# Substitutions in a minibinder against a Solanum protease inhibitor

The target is a protease inhibitor protein from Solanum.

Target sequence: MSTAGCSSACKVTGKSSWPELMGTNVAKAVSVIQTENPSVHVKVLNMSKPIPLPVDCARVVVFVDDTNKVALPPVIC

Starting binder sequence: GKVEIEVDGVTTVYKFKDLKGNKENDIYNIQISKDFVLALAINDDGEVNAAPAYKYEHKKYGRIILIVDGVKYEAIFDKDDDDYNVVKIPQ

A model of the two together, with the target as the first chain:
């Protein structure tokens, strides 16, 4: 699953992606995202699932692999 | 639902409804001590994941026993990944 088109429709000020969280445990990753940007709602999905529609500019989507590690850079989508 | 956490031979019971975190994704923050918060995640398949909520450089909680809705797990801290390797304990 690619997130390349996720945030192009959103005018975001501040941090909108977390590429440094690649490969981290999902529980830690969600905690970091919520601490660094308390205004977003986090949605965790297995990487086999499609990007949720419609795009939500207050939502960070975290895709995880089958070992529950972050598999794609979390981004606002 | 509830989780029971054993550290240093002491078991404490936490009800999921009373915890903070990201409950819609089954992620819960558990204050283990004054300076340690455990982030616990339970995926759709019932797998249990655990990590310190923030970077954790101490080895004070290197081994934690988790009982999640009656299923027992051993969580061993992995400093290279800054998370726990969580393994189900056979009954």
């Amino acid at each position: 699953m690619s997130t390349a088109g996720c945030s192009s429709a959103c005018k975001v000020t501040g941090k909108s992606s977390w590429p440094e969280l690649m490969g981290t445990n999902v529980a830690k990753a969600v905690s970091v995202i919520q601490t660094e940007n308390p205004s977003v709602h986090v949605k965790v999905l297995n990487m086999s699932k499609p990007i949720p529609l419609p795009v939500d500019c207050a939502r960070v989507v975290v895709f995880v692999d089958d070992t529950n590690k972050v598999a794609l850079p979390p981004v606002i989508c | 639902g509830k989780v029971e956490i054993e550290v240093d031979g002491v078991t404490t019971v936490y009800k999921f409804k009373d915890l903070k975190g990201n409950k819609e994704n089954d992620i819960y923050n558990i204050q283990i001590s004054k300076d340690f918060v455990l982030a616990l995640a339970i995926n759709d398949d019932g797998e249990v994941n655990a990590a310190p909520a923030y970077k954790y450089e101490h080895k004070k909680y290197g081994r934690i026993i988790l009982i999640v809705d009656g299923v027992k797990y051993e969580a061993i801290f992995d400093k290279d990944d800054d998370d726990y390797n969580v393994v189900k304990i056979p009954q």

Every structure and binding outcome described here comes from computation, and none from measurement.

## 1. N25K, N49L and D83Q

In the starting binder, the first baseline, loop residue N25 hydrogen-bonds to the backbone of target V42 and V44. Binder N49, on strand 5, rests against target N68, while binder D83, on strand 8, contacts target N25 and forms a salt bridge with target K69.

Together the substitutions are predicted to be damaging, and the baseline stays. No reliable binding arrangement emerges. Losing polar pairings may be responsible, but no single substitution can be blamed.

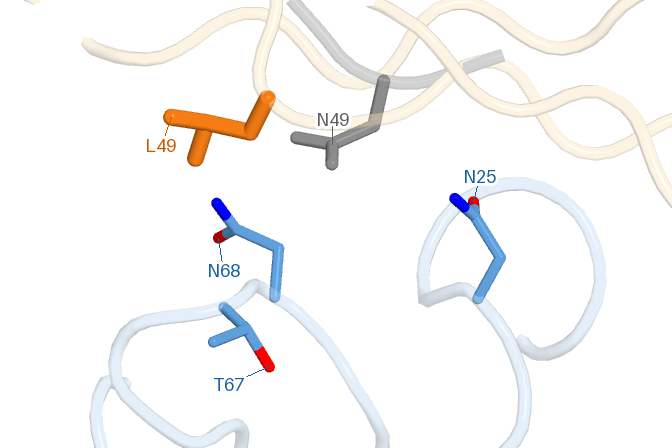
N49L overlaid on the baseline pose, with the old side chain gray, the new one orange, and target N25, T67 and N68 blue. Dashes in these pictures mark polar contacts in a single prediction; the discussion ignores those that don't recur across predictions.

## 2. P52D

Binder P52, on strand 5, only grazes target K28. Aspartate here is predicted to be damaging, so proline stays. The binder's placement becomes uncertain, despite the possibility of pairing with the lysine. Proline's rigid backbone may matter more than its contact.

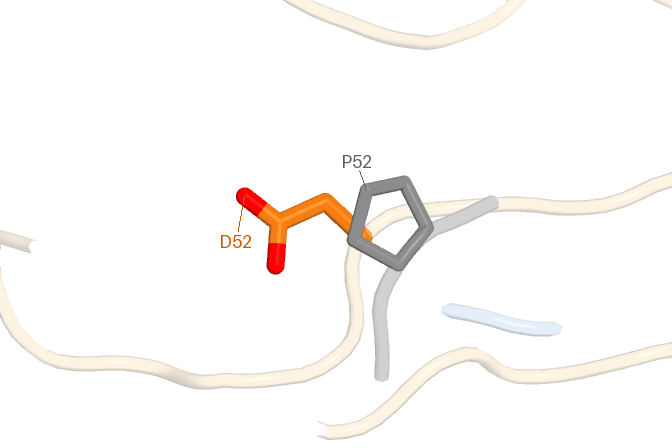
P52D, with no target residue near enough to draw.

## 3. Y54P

Binder loop residue Y54 lies against target T35 and hydrogen-bonds to it. Proline is predicted to be tolerated, but with no clear gain the baseline keeps tyrosine. P54 makes no consistent target contact, and binder N22 loses touch with target V30. The tyrosine's contacts appear dispensable in this background.

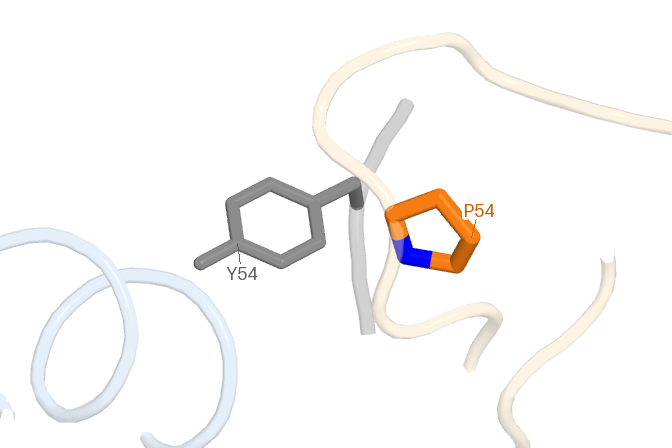
Y54P, with the old binder overlaid on the new pose and no target residue near enough to draw.

## 4. E24D

In a binder loop, E24 brushes target H41 and V42. Shortening it to aspartate is predicted to be damaging and is not kept. The complex cannot be modelled with confidence. Since the charge is unchanged, the cause may be lost reach or an altered loop shape.

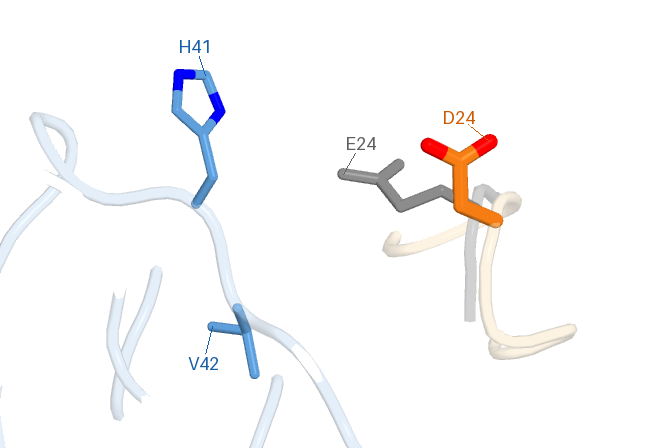
E24D beside target H41 and V42.

## 5. I27G

Binder I27, on strand 3, makes a nonpolar contact with target V30. Removing its side chain is predicted to be strongly advantageous, and this design becomes the baseline.

G27 only skims target V30 and Q34, and the binder shifts. Binder D26 gains a backbone-to-backbone hydrogen bond with target V42. Binder N25 trades its contacts with target V44 for a hydrogen bond to target Q34 and contact with target H41, while binder N22 leaves target V30. The benefit plausibly comes from reseating the neighbouring loop, and so may depend on the surrounding sequence.

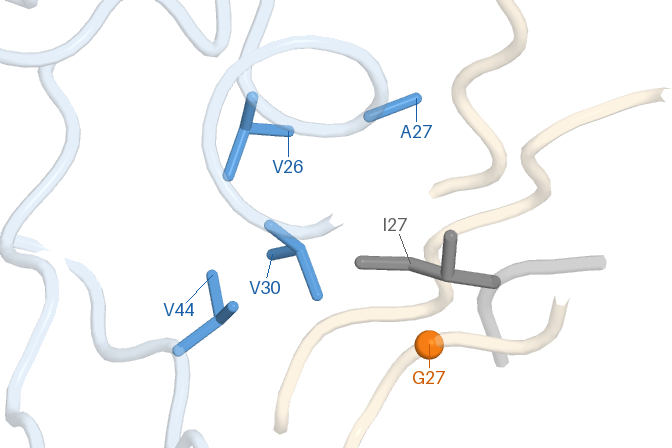
I27G with target V26, A27, V30 and V44.

## 6. P52Y

Binder P52, still at the fringe of target K28, becomes tyrosine. This is predicted to be severely damaging, and the baseline holds.

Y52 meets target V26, V44 and V64 and hydrogen-bonds to target N68, but with the binder in a different pose. Those contacts probably fail to repay the loss of the previous arrangement: one well-connected side chain does not make a better interface.

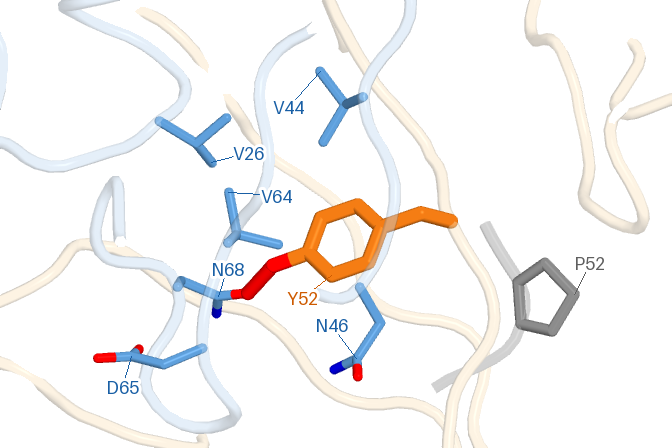
P52Y near target V26, V44, V64 and N68, with the old binder overlaid on the new pose.

## 7. A53K

Binder loop residue A53 has a faint contact with target S31. Lysine is predicted to be damaging here, and the baseline is unchanged.

K53 hydrogen-bonds to target T35. However, the hydrogen bonds from the binder Y54 backbone to target S31 and from binder N25 to target Q34 disappear, as does the contact of binder E47 with target N68. In this background, the losses seem to outweigh the gain.

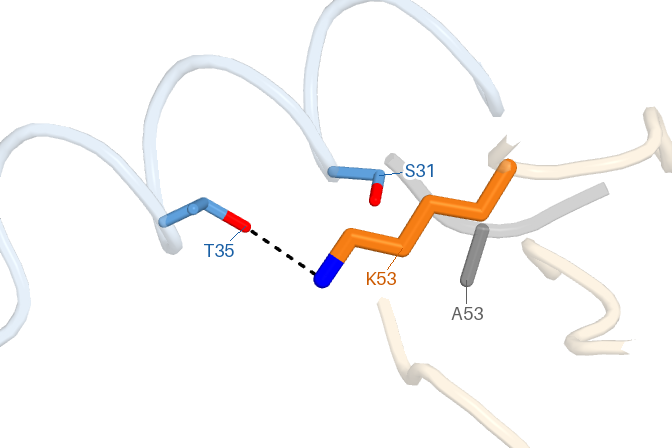
A53K beside target S31 and T35.

## 8. A41G

On strand 4, binder A41 sits against target V26 and A27. Glycine is predicted to be highly damaging and is dropped. No dependable pose results. Deleting the methyl group probably removes a close nonpolar fit and may also loosen the strand.

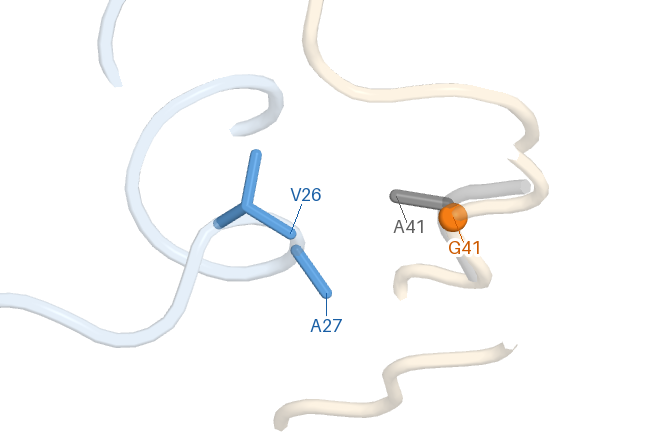
A41G overlaid on the baseline pose, with target V26 and A27.

## 9. A41W

The same binder alanine, facing target V26 and A27, now becomes tryptophan. This too is predicted to be severely damaging, so alanine remains. The binder cannot be placed reliably, presumably because the rings do not fit. Together with the glycine result, this suggests a space suited to a small side chain.

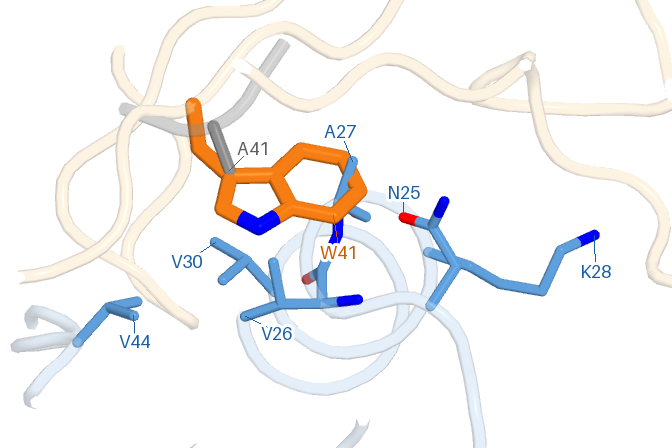
A41W overlaid on the baseline pose, among target residues including V26, A27, V30 and V44.

## 10. A50H

Binder A50, on strand 5, lightly contacts target N25 and A27. The histidine design is predicted to be strongly damaging and is set aside. Its binding mode is unresolved, with crowding a likely cause. A residue with little contact may still have little room to grow.

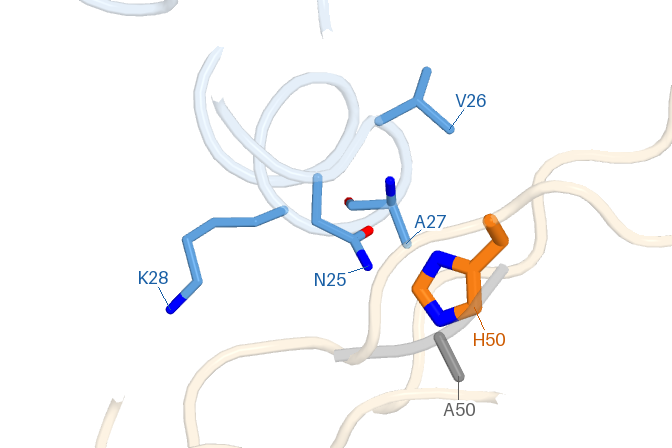
A50H overlaid on the baseline pose, with target N25, V26, A27 and K28.

## 11. E24Y, N43E and N49I

In the baseline, binder E24 touches and hydrogen-bonds to target H41. Binder N43, on strand 4, contacts target V44 and hydrogen-bonds to target N68, and binder N49 lies against target V26 and N68.

The combination is predicted to be highly damaging, and none of it is kept. Without a trustworthy pose the cause is unclear, although each substitution changes the shape and hydrogen-bonding ability of an interface residue.

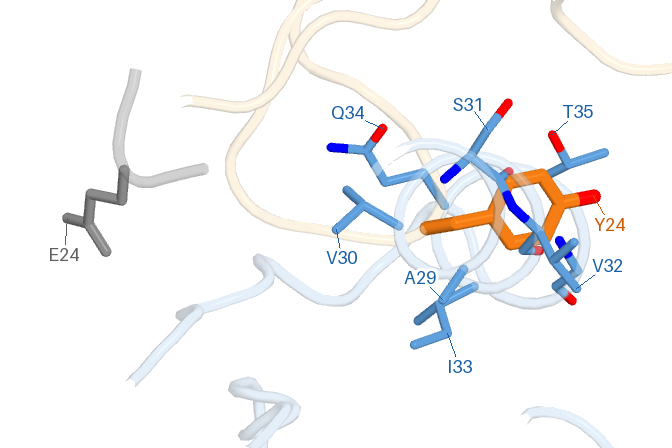
E24Y overlaid on the baseline pose, with target residues A29 through E36.

## 12. D83S

Binder D83 contacts target N25 and pairs with the positive charge of target K69. Serine is predicted to be advantageous, and it joins G27 in the new baseline.

S83 still touches target N25, and binder D81 takes over the salt bridge to target K69. Binder N43 loses its hydrogen bond to target N68, and binder D44 loses contact with target L45 and a salt bridge to target K49. A smaller, neutral residue may sit more comfortably at position 83 while a nearby acid supplies the charge.

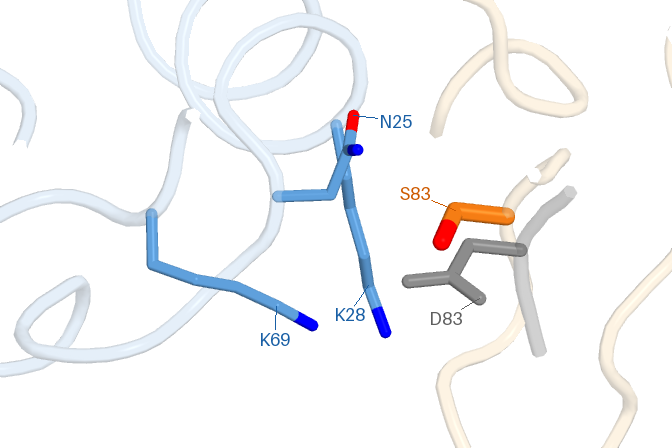
D83S with target N25, K28 and K69.

## 13. N43L, A50V and A53L

Binder N43 rests on target V44, binder A50 grazes target N25 and A27, and binder A53 brushes target S31. Placing branched nonpolar residues at all three is predicted to be severely damaging, so the baseline stands.

No convincing complex forms in the model. Extra bulk at position 50 would echo design 10, but the other substitutions could equally be responsible.

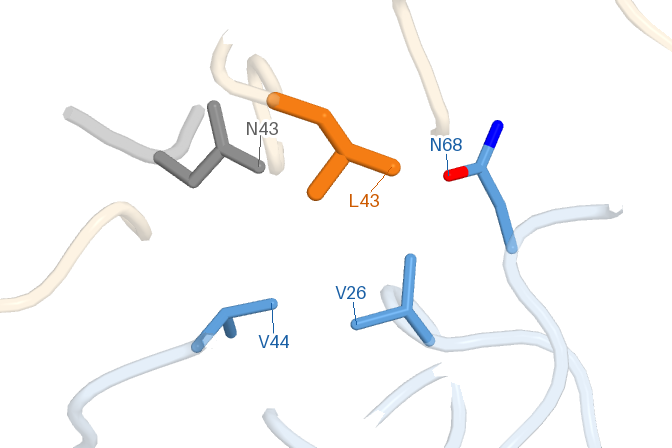
N43L with target V26, V44 and N68.

## 14. D26N, G27I and Y54E

Binder loop residue D26 hydrogen-bonds to the backbone of target V42 and V44, lies against target K43 and V44, and forms a salt bridge with that lysine. Binder G27 skims target V30 and Q34. Binder Y54 covers target S31, V32 and T35, with hydrogen bonds to target S31 and E36.

This set is predicted to be strongly damaging and is not carried forward. The pose is uncertain. D26N removes the charge facing target K43, and Y54E could bring an acid near target E36, but neither effect is isolated.

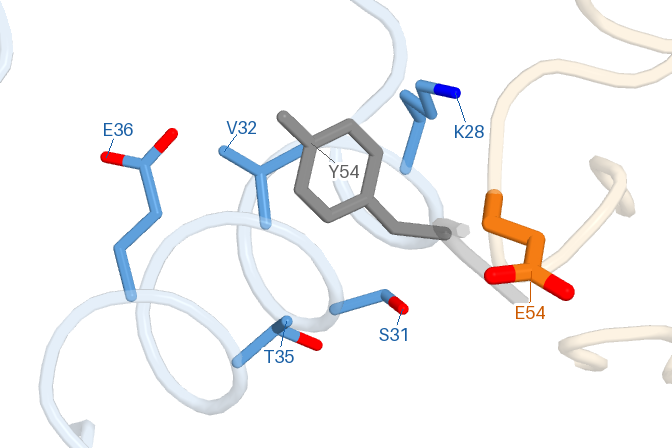
Y54E with target K28, S31, V32, T35 and E36.

## 15. G27I, A53K and S83A

Binder G27 has only glancing contact with target V30 and Q34, as does binder A53 with target S31, while binder S83 sits against target N25. The trio is predicted to be advantageous and becomes the baseline.

I27 again meets target V30, K53 brushes target S31 and T35, and A83 keeps the contact with target N25. Binder N22 now touches target V42 and hydrogen-bonds to its backbone, and binder E24 settles against target H41. Binder N25 gives up its links to target Q34, H41 and V42.

No substitution can take sole credit. Since isoleucine fares far worse than glycine in design 5, and lysine worse than alanine in design 7, their effects appear to depend on context.

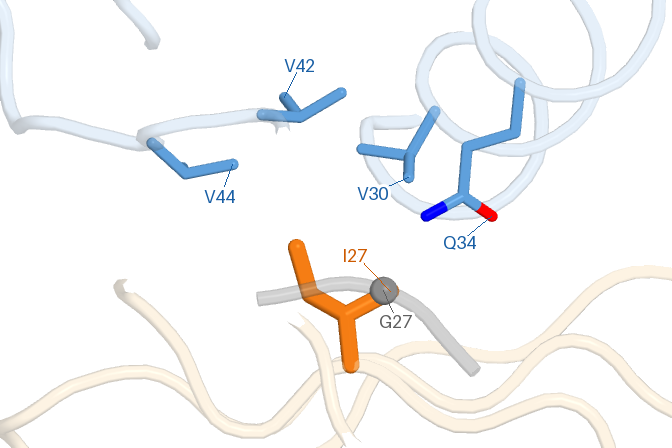
G27I with target V30, Q34, V42 and V44.

## 16. E47Y

On strand 5, binder E47 hydrogen-bonds to target N68. Tyrosine is predicted to be damaging, so glutamate stays.

Y47 leans on target N68 without that bond. Binder I27 gains contact with target V42, and binder D44 with target L45 and N46. However, binder N25 no longer rests against target V44, and binder N49 loses its hydrogen bond to target N25. The polar pairings seem worth more than the added contact.

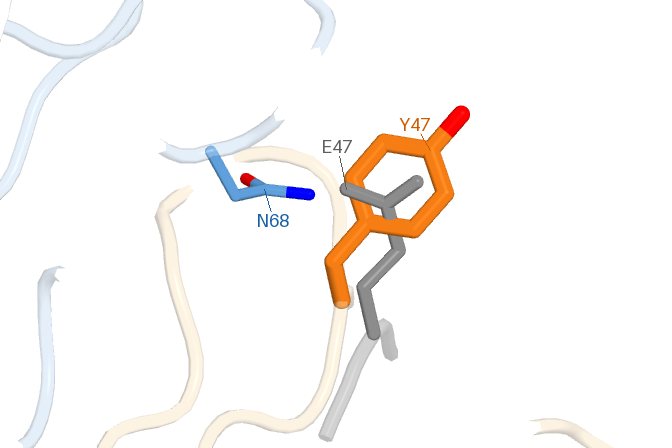
E47Y beside target N68.

## 17. E24L, P52Y and K53Q

Binder E24 contacts target H41 and K43, hydrogen-bonds to the histidine and forms a salt bridge with target R59, though it lies near the like charge of target D56. Binder P52 grazes target S31, and binder K53 skims target S31 and T35.

These substitutions are predicted to be highly damaging, leaving the baseline in place. The binder has no well-defined position. Leucine cannot make glutamate's polar contacts, and P52Y fares badly alone in design 6, so either may contribute.

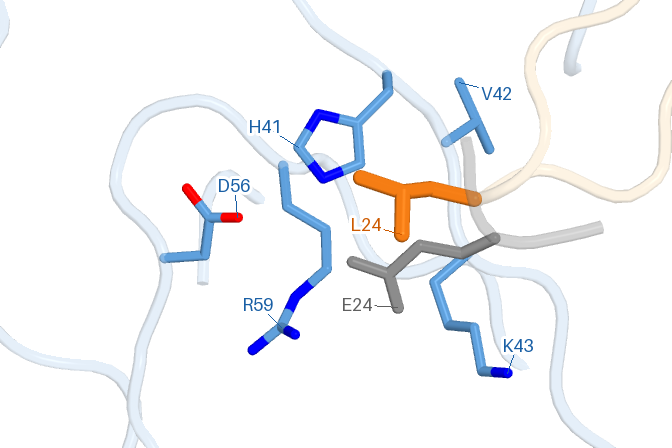
E24L overlaid on the baseline pose, with target H41, V42, K43, D56 and R59.

## What the predictions favor

Design 15 is the best overall and is predicted to bind far better than the start, with a confidently modelled interface. Because position 27 returns to isoleucine, its only net substitutions are A53K and D83A.

Final binder sequence: GKVEIEVDGVTTVYKFKDLKGNKENDIYNIQISKDFVLALAINDDGEVNAAPKYKYEHKKYGRIILIVDGVKYEAIFDKDDDAYNVVKIPQ

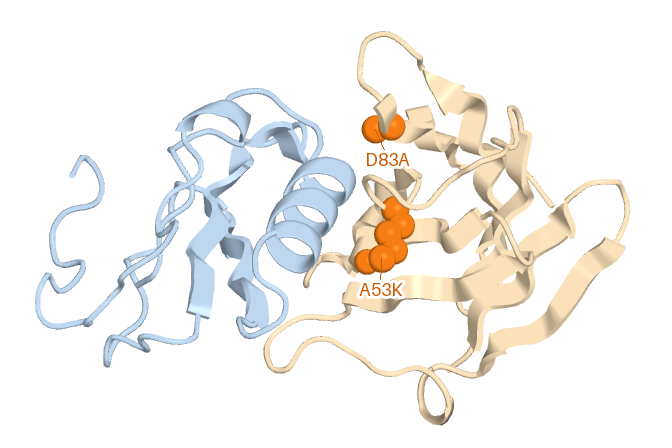
The whole final complex, with the target pale blue, the binder pale orange and the side chains that differ from the start as orange spheres.

Against the target helix around V26 and A27, the predictions favor small nonpolar side chains: binder A41, A50 and A51. Farther along that helix, binder I27 meets target V30, binder N29 hydrogen-bonds to target Q34, and binder Y54 lies over target S31, V32, T35 and E36. The preferred residues at binder positions 27 and 53 vary with the background, so they are best judged in combination.

Around this patch, polar side chains are favored. The binder loop carrying N22, E24 and N25 hydrogen-bonds along the target strand from H41 to V44, with the glutamate also reaching target R59. Binder N43, E47 and N49 gather around target N68. Binder acids D81 and D82 pair with target K69 and K28 respectively, while a small, neutral residue suits binder position 83.

The predictions argue against glycine at binder position 41, bulky rings at 41 or 50, replacing binder P52, shortening binder E24, and trading the hydrogen bond of binder E47 for an aromatic contact.